# Stepwise Mutation of a Minibinder against a GrpB Family Protein

The target was a GrpB family protein.

Target sequence: MSNPGRVELRARGQLFSDAGVKSPIIDLLVGVQSLAEAKSTCLEPLRALRYTYIPEYEAWLPGELFFRKGIPGPWTHHVHAMEPSNPRWQDFLLFRDYLRSHPETASAYGSLKKSLALAFGDDIKGFRNAKHAFVTTVTAKARSELGTG

Starting binder sequence: MKLFDLEGKSREELEPLIDELKKKVESAKSPKERFKYLIELAIASVLVFRGEEGDLEVRDPNGEFRVVIFFER

Predicted starting complex, target first:
């Protein structure tokens, strides 16, 4: 162990096949020590990087700040900011890891998101709510697999 | 410099910028400044390492922020 104070980078990303698949949305999960202080610390830097703060998201999901970036649609980057003690932090990581190790589930999620984008457009809350059952089910499966090794 | 234009830069432009951004994160004098450079570093790193396997995680030296990046398919 000899990496204190160093940025450690591992890239995880795979652009889809040449069959005209667009670049994926990049999700940033940002851990902060204090959510209350995060508003005074994070809002202006993200606005300077052309992210749009979505304050309604916090009302829907207390404990999480949400930002989106993109050329006038489609959006290309999302930022989810929360304290790592928030249960959603671990759930986010479990979901990600499950999709990485289960290609058929990842494909089903991609198909679901495409269908929901057509149905909901820019309705962020409706889109999120409509995929909720899938995300919850997969996260529960991920938790179960972690417990069995 | 105008850091919001990172998406338009080539890999050859981004690799030296990553090194510079690491130094800026390490020398930043305030949490706001440190967070700004950390996010810029995370975005530049994503743009350079896109298509590679693994997680992209960026940590500041003071442990104030963790940025975990992943792609959705």
């Amino acid at each position: 162990m000899s990496n204190p104070g160093r940025v450690e980078l591992r890239a995880r990303g795979q652009l889809f096949s040449d069959a005209g698949v667009k670049s994926p949305i990049i999700d940033l999960l940002v851990g902060v020590q204090s959510l209350a202080e995060a508003k005074s610390t994070c809002l202006e830097p993200l606005r300077a990087l052309r992210y749009t703060y979505i304050p309604e998201y916090e009302a829907w999901l207390p404990g999480e700040l949400f930002f989106r970036k993109g050329i006038p649609g489609p959006w290309t980057h999302h930022v989810h900011a929360m304290e790592p003690s928030n249960p959603r932090w671990q759930d986010f990581l479990l979901f990600r890891d499950y999709l990485r190790s289960h290609p058929e589930t990842a494909s089903a999620y991609g198909s679901l998101k495409k269908s929901l984008a057509l149905a909901f457009g820019d309705d962020i809350k409706g889109f999120r709510n409509a995929k909720h059952a899938f995300v919850t089910t997969v996260t529960a499966k991920a938790r179960s697999e972690l417990g069995t090794g | 410099m105008k850091l919001f234009d990172l998406e338009g830069k080539s890999r050859e432009e981004l690799e030296p910028l990553i090194d510079e951004l690491k130094k800026k994160v390490e020398s930043a004098k305030s949490p706001k400044e440190r967070f700004k450079y950390l996010i810029e570093l995370a975005i530049a790193s994503v743009l350079v390492f896109r298509g590679e396997e693994g997680d992209l995680e960026v940590r500041d030296p003071n442990g104030e922020f963790r940025v975990v990046i992943f792609f959705e398919r």

All structures and binding changes described here were predicted by computation, and none was observed experimentally.

## 1. E7N/R50L

In the starting design, which served as the first baseline, loop residue Glu7 formed a salt bridge with target Lys69 and lay against His77. Binder Arg50, also in a loop, contacted target Leu15 and hydrogen-bonded to the Pro24 backbone.

The binder with E7N/R50L was predicted to underperform the baseline and was discarded. Asn7 found no stable partner, and Leu50 only grazed target Leu15. Losing either polar interaction could have been responsible.

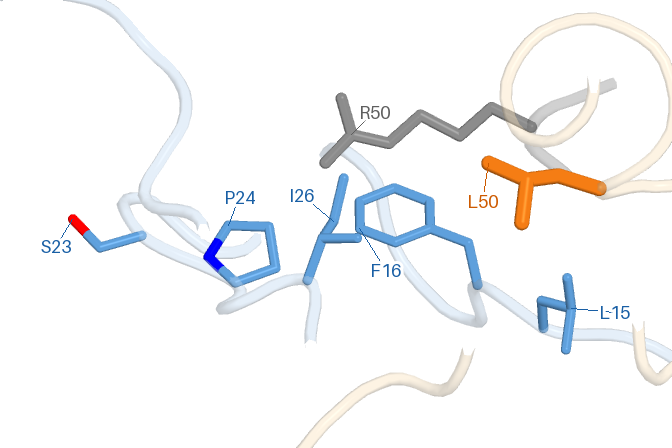
R50L near target Leu15 and Pro24, with the old side chain in gray, the new one in orange and target residues in blue. Each close-up shows one of several predicted models, with close polar atoms joined by dashes; the text goes by what most predictions agree on, which may be fewer bonds.

## 2. G54V/P61T

Both replacements fell in binder loops. Gly54 lay at the edge of target Arg12, Gly13 and Arg100, while Pro61 rested against target Gly5.

In the model, G54V/P61T appeared to impair binding, so the baseline stood. Val54 reached target Ala11, but binder Leu56 lost its own contact there. Thr61 hydrogen-bonded to the target Arg6 backbone. Glycine permits unusual backbone angles and proline restricts them, so disturbed loop geometry may have outweighed the new contacts.

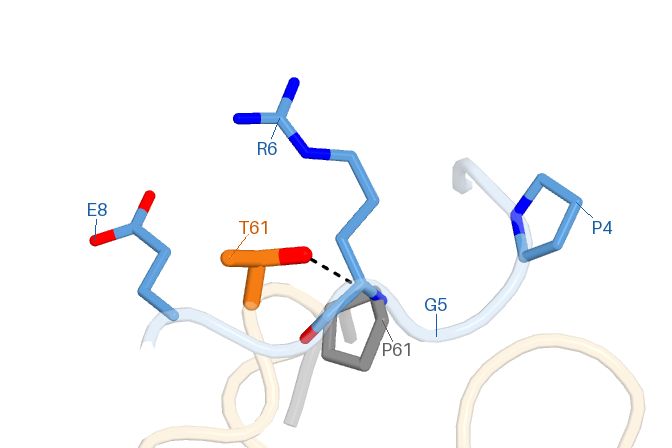
P61T near target Gly5, Arg6 and Glu8, with the old binder superimposed on the new pose.

## 3. I43E/F71P

This mutant altered two hydrophobic binder residues: Ile43 in helix 3, which touched target Leu28, and Phe71 in strand 2, which touched target Pro24 and Ile26.

Predicted binding was enhanced, and the mutant became the baseline. Glu43 formed a hydrogen bond with target Tyr51 and a salt bridge with Lys69. Pro71 met target Leu15, while binder Ile39 took over the Leu28 contact. Adding polar partners while keeping Leu28 covered probably helped, although the two replacements were not tested separately.

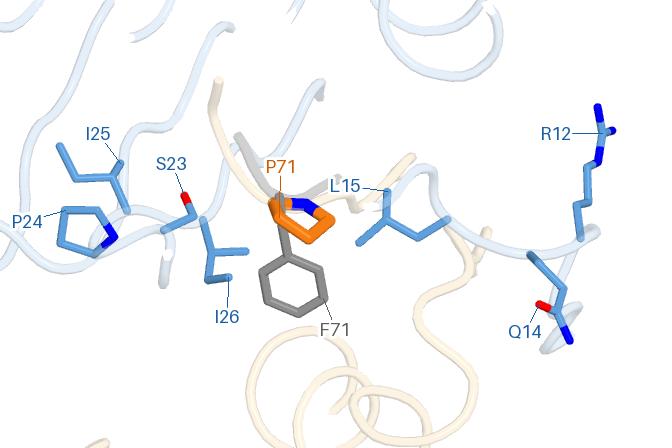
F71P near target Leu15, Pro24 and Ile26.

## 4. F70Y/R73P

Binder Phe70, in strand 2, paired its backbone with target Asp27 and set its ring against Leu29, Phe92 and Arg96. The binder's terminal Arg73 lay against target Phe16 and Tyr109.

The binder with F70Y/R73P was predicted to roughly match the baseline and was not adopted. Tyr70 reproduced the phenylalanine's contacts, whereas Pro73 merely brushed target Tyr109 and Lys113. The added hydroxyl and the shortened terminal side chain evidently made little net difference.

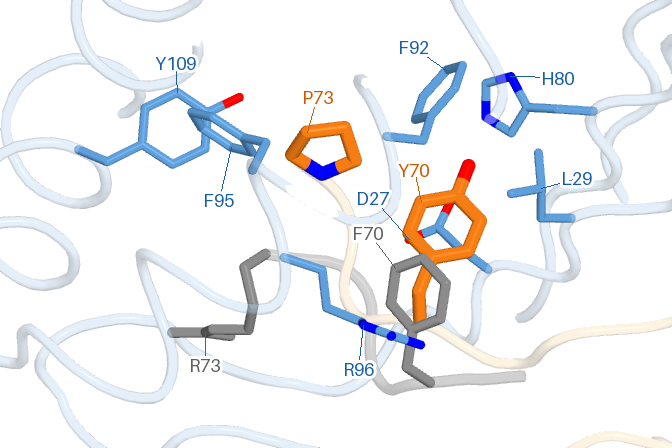
F70Y and R73P near target Asp27, Phe92, Arg96 and Tyr109.

## 5. L3K/F35A

Leu3, in binder helix 1, touched target His77. Phe35, in binder helix 3, occupied a largely nonpolar patch formed by target Val30, Cys42, Pro45 and Leu46.

L3K/F35A appeared to impair computed binding and was dropped. Lys3 made no lasting contact, and Ala35 only skimmed target Thr41 and Cys42. A methyl group cannot fill the space of an aromatic ring, so the vacated patch was a likely cause, though losing Leu3 may have contributed.

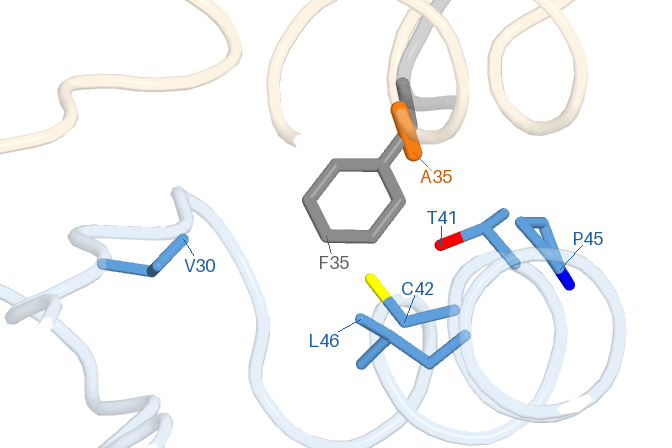
F35A beside target Val30, Cys42, Pro45 and Leu46.

## 6. L3Y/F35D

The same binder positions were varied again, with tyrosine replacing the leucine beside target His77 and aspartate replacing the phenylalanine in the Val30 patch.

Predicted binding was greatly diminished, and the baseline was kept. Tyr3 contacted target Arg50, while Asp35 retained only Pro45. A carboxylate is costly to strip of water and gains little from nonpolar neighbors, which may explain why this mutant fared worse than the one carrying alanine.

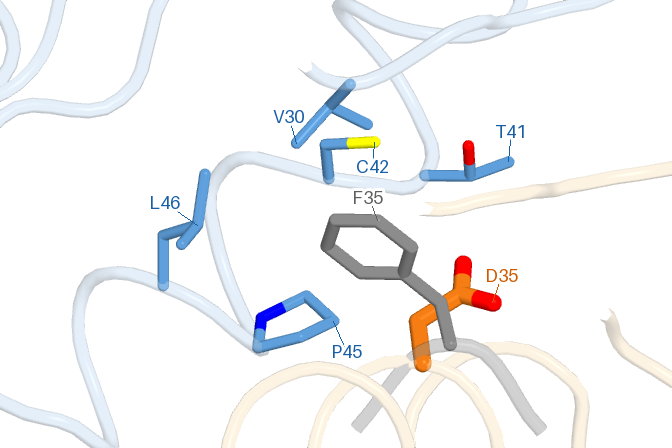
F35D beside target Val30, Cys42, Pro45 and Leu46.

## 7. E53D/R73P

Binder Glu53, in the loop before strand 1, made only glancing contact with target Gln14 and Leu15. Binder Arg73 still lay against target Phe16 and Tyr109.

The binder with E53D/R73P was predicted to outbind the baseline and replaced it. Asp53 formed a backbone hydrogen bond with target Gly13, the Pro73 backbone bonded to target Lys113, and binder Val58 engaged target Leu9. Since R73P had brought no net gain alongside F70Y, Asp53 may have mattered more, perhaps by settling its loop. However, Tyr70 could have masked an earlier benefit of the proline.

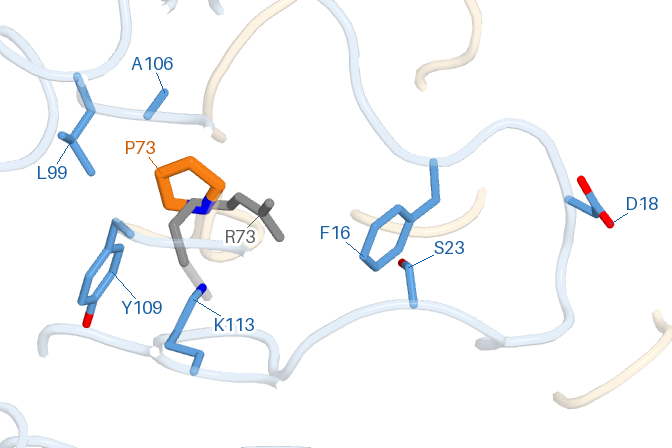
R73P near target Phe16, Tyr109 and Lys113.

## 8. E43D/F65L

Both replacements shortened a binder side chain. Glu43 engaged target Tyr51, Lys69 and His77, and Phe65, in the loop before strand 2, covered target Val32 and Thr41.

E43D/F65L appeared to impair modelled binding severely and was rejected. Asp43 hydrogen-bonded to target His77 but lost both Tyr51 and the Lys69 salt bridge, while Leu65 kept only Val32. Preserving charge and hydrophobicity was apparently insufficient when reach was lost, although the cost could not be divided between the sites.

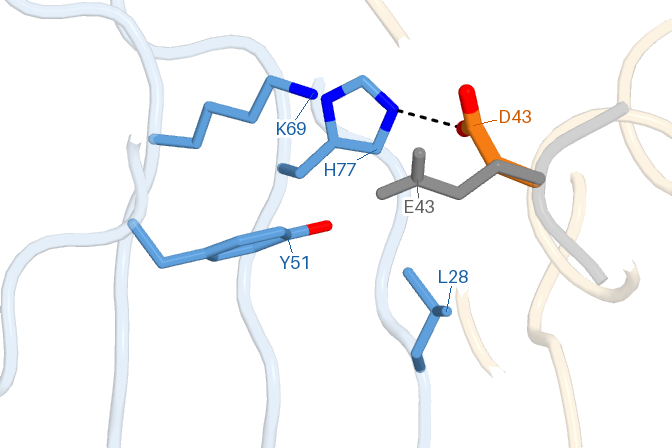
E43D among target Tyr51, Lys69 and His77.

## 9. L56V/F70Y

Leu56, in binder strand 1, rested on target Ala11. In this baseline, binder Phe70 contacted target Asp27, Phe92, Leu93 and Arg96.

Predicted binding was diminished, and neither replacement was kept. The shorter Val56 scarcely reached the target strand. Tyr70 exchanged target Leu93 and Arg96 for Phe95, and the backbone bond between binder Glu72 and target Ile25 disappeared. Both binder strands thus seemed less well seated.

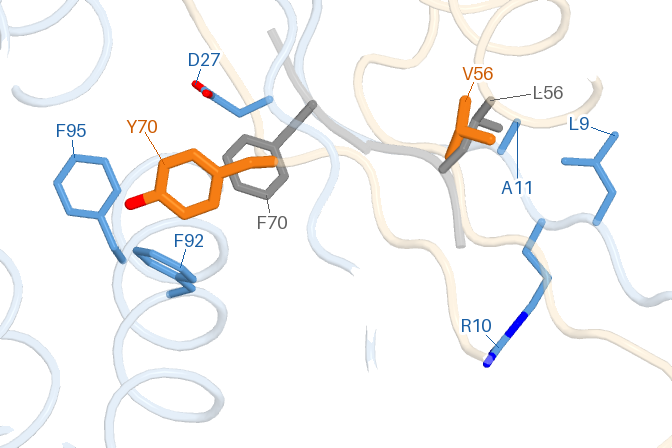
F70Y and L56V near target Ala11, Asp27 and Phe92, with the old binder superimposed on the new pose.

## 10. K36F/E40H

Lys36 and Glu40 lay one turn apart on binder helix 3. Both touched target Leu49, and Lys36 also touched Pro45.

The binder with K36F/E40H was predicted to perform about as well as the baseline, which was retained. Phe36 added target Ala48, and His40 preserved the Leu49 contact. The aliphatic stems of the original residues may already have covered this surface adequately.

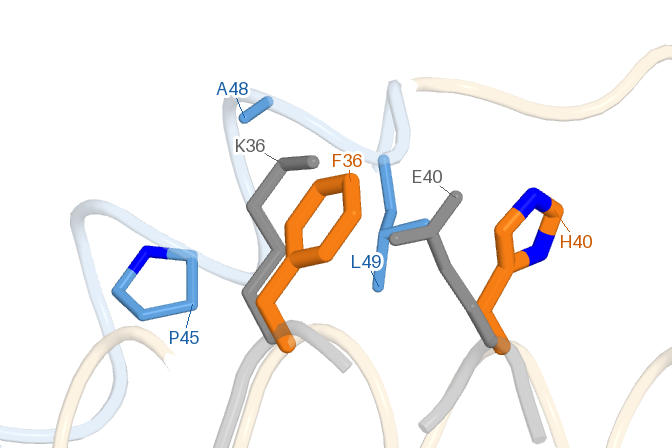
K36F and E40H against target Pro45, Ala48 and Leu49.

## 11. K36F/I69V

The replacement of binder Lys36, beside target Pro45 and Leu49, was next combined with a shortening of Ile69, a strand 2 residue touching target Leu28.

K36F/I69V appeared to have little effect on computed binding and was not carried forward. Phe36 again reached target Ala48, and Val69 still touched Leu28, although binder Ile39 no longer did. Two neutral results suggested that position 36 tolerated an aromatic ring without profiting from it.

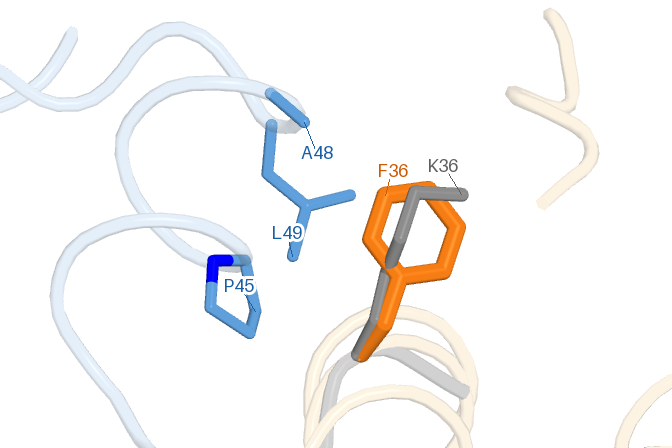
K36F against target Pro45, Ala48 and Leu49.

## 12. E64D/V68I

Binder loop residue Glu64 was only loosely associated with target Gly31, Val32 and Gln33. Val68, in binder strand 2, paired its backbone with target Leu29 and contacted Trp89.

Predicted binding was diminished, so the baseline remained. Asp64 stayed peripheral, and Ile68 gained target Leu93. Elsewhere, binder Val67 lost target Leu28 and binder Glu72 lost its bond to Ile25. The strand may have been slightly displaced, but the contacts did not reveal which replacement was responsible.

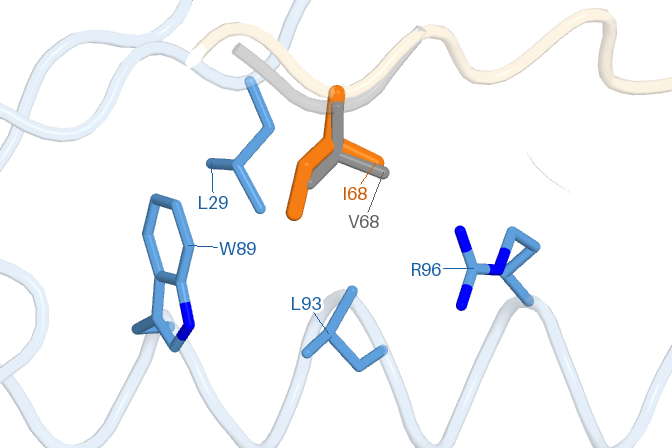
V68I near target Leu29, Trp89 and Leu93.

## 13. E52M/P73A

Binder Glu52 sat in a loop at the fringe of target Gly13, Gln14 and Leu15. The backbone of binder Pro73 hydrogen-bonded to target Lys113.

The binder with E52M/P73A was predicted to underperform the baseline and was set aside. Met52 contacted target Ala11, Arg12 and Leu15, but Ala73 lost the Lys113 bond, and binder Asp55 approached the like-charged target Asp97. A looser terminus and this repulsion may have outweighed the new packing.

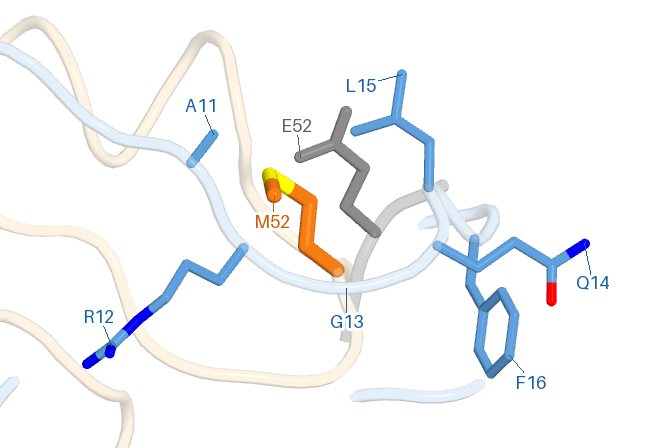
E52M near target Ala11, Arg12 and Leu15.

## 14. R50K/F70Y

By this stage, binder Arg50 only brushed target Phe16, Ser17 and Asp18. Binder Phe70 remained against target Asp27, Phe92, Leu93 and Arg96.

R50K/F70Y appeared to impair binding in the model and was discarded. Lys50 made marginal contact with target Leu15. Tyr70 hydrogen-bonded to the target Phe92 backbone but lost Leu93. No mutant containing Tyr70 had improved on its baseline, suggesting that the hydroxyl offered little here, though it was never tested alone.

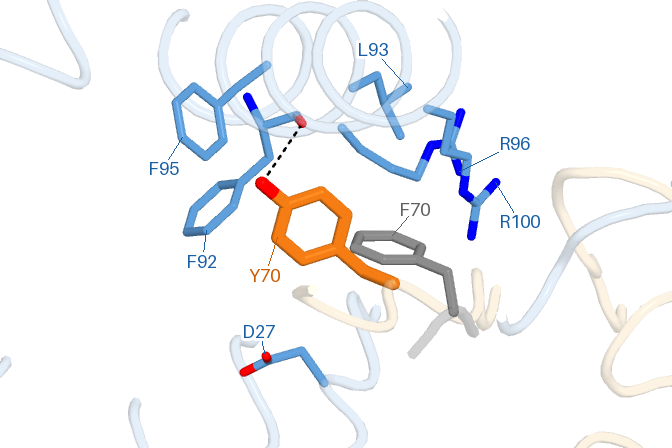
F70Y near target Phe92, Leu93 and Arg96.

## 15. F4E/F35M

Phe4, in binder helix 1, lightly touched target Arg50, while binder Phe35 filled the patch of target Val30, Cys42, Pro45 and Leu46.

Predicted binding was sharply diminished, and the mutant was rejected. Glu4 had no persistent partner. Met35 kept most of the patch but, like alanine and aspartate before it, missed target Leu46. The ring's shape therefore seemed to matter beyond its hydrophobicity. Placing a charge at position 4 might also have disturbed the binder's own packing.

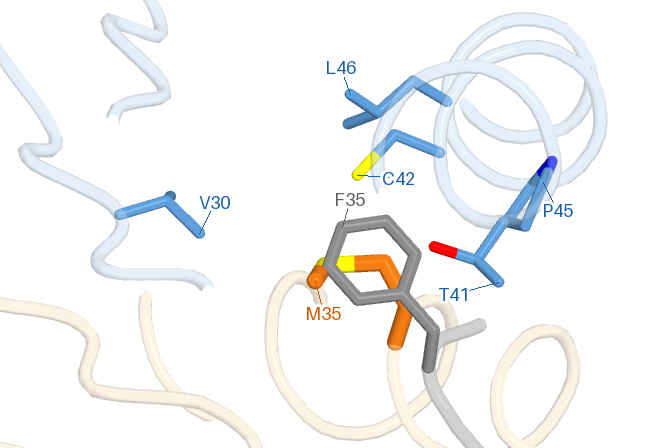
F35M beside target Val30, Cys42, Pro45 and Leu46.

## 16. D55E/V68I

Asp55, in binder strand 1, paired its backbone with target Arg12 and formed salt bridges with Arg96 and Arg100. Binder Val68 lay against target Trp89 and paired with Leu29.

The binder with D55E/V68I was predicted to be on a par with the baseline, which stayed in place. Glu55 bridged target Arg12 and Arg96, trading one arginine for another, and Ile68 again added Leu93. This basic cluster seemed to accept either acid. The result also hinted that Ile68 alone did not explain the decline of mutant 12.

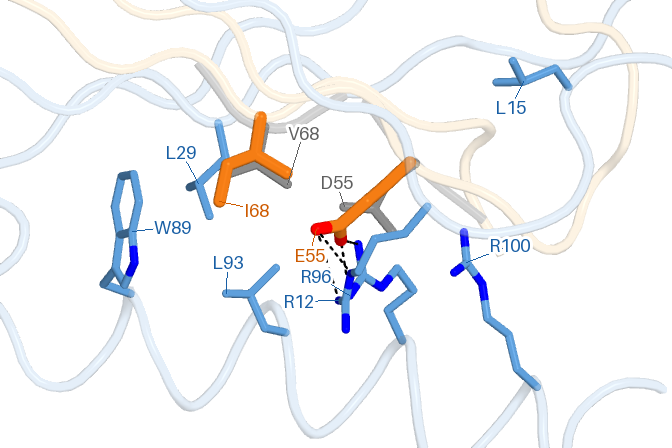
D55E and V68I near target Arg12, Trp89, Leu93, Arg96 and Arg100.

## 17. K9I/E52L

Two peripheral binder loop residues were made hydrophobic. Lys9 grazed target Ala19, and Glu52 bordered target Gly13, Gln14 and Leu15.

K9I/E52L appeared to impair predicted binding and was not retained. Neither new side chain found a firm partner, and binder Val58, Pro61 and Glu72 lost contacts with target Leu9, Val7 and Ile25, respectively. As with Met52, binder Asp55 neared target Asp97, suggesting that a nonpolar residue at position 52 might unsettle this loop.

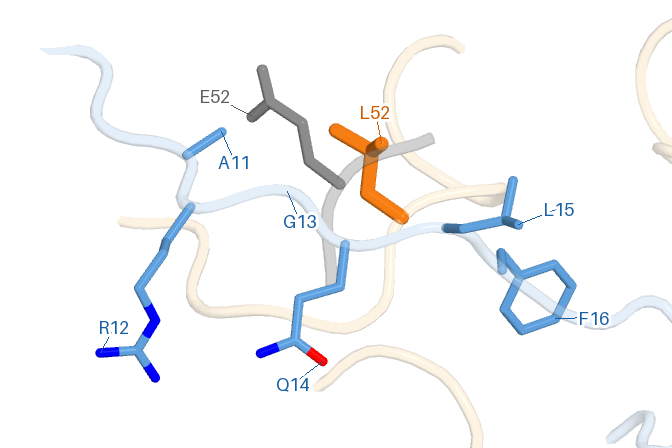
E52L near target Gly13, Gln14 and Phe16.

## 18. P31E/L41R

This mutant introduced charges into binder helix 3, where Pro31 lightly touched target Thr41 and Leu41 lightly touched target Val7.

Predicted binding was diminished, and the baseline was kept. Glu31 remained marginal, and Arg41 had no stable target contact. The pose shifted, and binder Val25 and Glu26 released the target's Arg6–Val7 segment. The original residues may have supported the binder's helical arrangement despite touching the target so little.

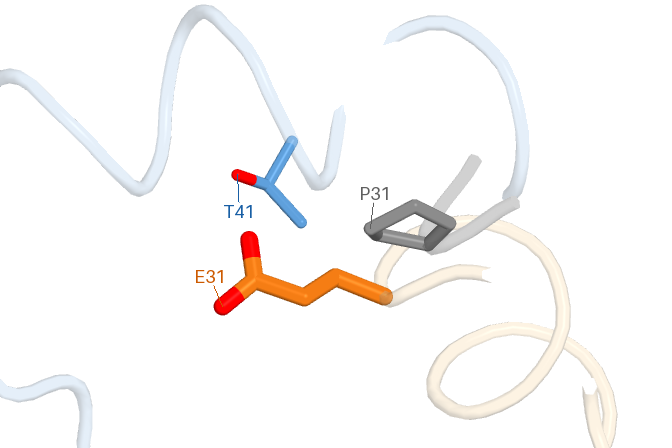
P31E near target Thr41.

## The final design

The best design was mutant 7, which carried I43E/E53D/F71P/R73P. It was predicted to bind far better than the starting design, with a confidently modelled interface.

Final binder sequence: MKLFDLEGKSREELEPLIDELKKKVESAKSPKERFKYLIELAEASVLVFRGEDGDLEVRDPNGEFRVVIFPEP

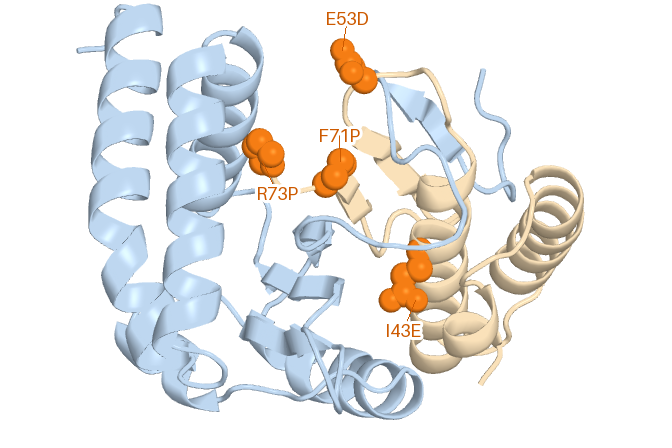
The final complex, with the target in pale blue, the binder in pale orange and side chains that differ from the start as orange spheres.

## What the target wants from a binder

Because replacements were made in pairs, preferences at single positions remained inferences. The predictions favored a binder that paired its backbone with two target strands: binder residues 53–59 along target Glu8–Gln14, and binder residues 66–72 along target Ile25–Gly31.

Among nonpolar side chains, they favored phenylalanine at binder position 35 for target Val30, Cys42, Pro45 and Leu46, at position 65 for Val32 and Thr41, and at position 70 for Phe92 and Leu93. Binder Ile39 covered target Leu28, and binder Leu56 reached Ala11.

Among polar side chains, they favored glutamate at binder position 43, long enough to reach target Tyr51 and Lys69, and either acid at position 55, facing the arginines around target Arg96. Binder Asp53 and prolines at 71 and 73 accompanied the predicted gains, while positions 36, 40 and 69 tolerated the alternatives tried.

The predictions disfavored removing the ring at binder position 35, especially for a charge, shortening the side chains at 43, 56 and 65, and making position 52 hydrophobic. Added contacts did not by themselves improve predicted binding, particularly when the existing backbone pairing was weakened.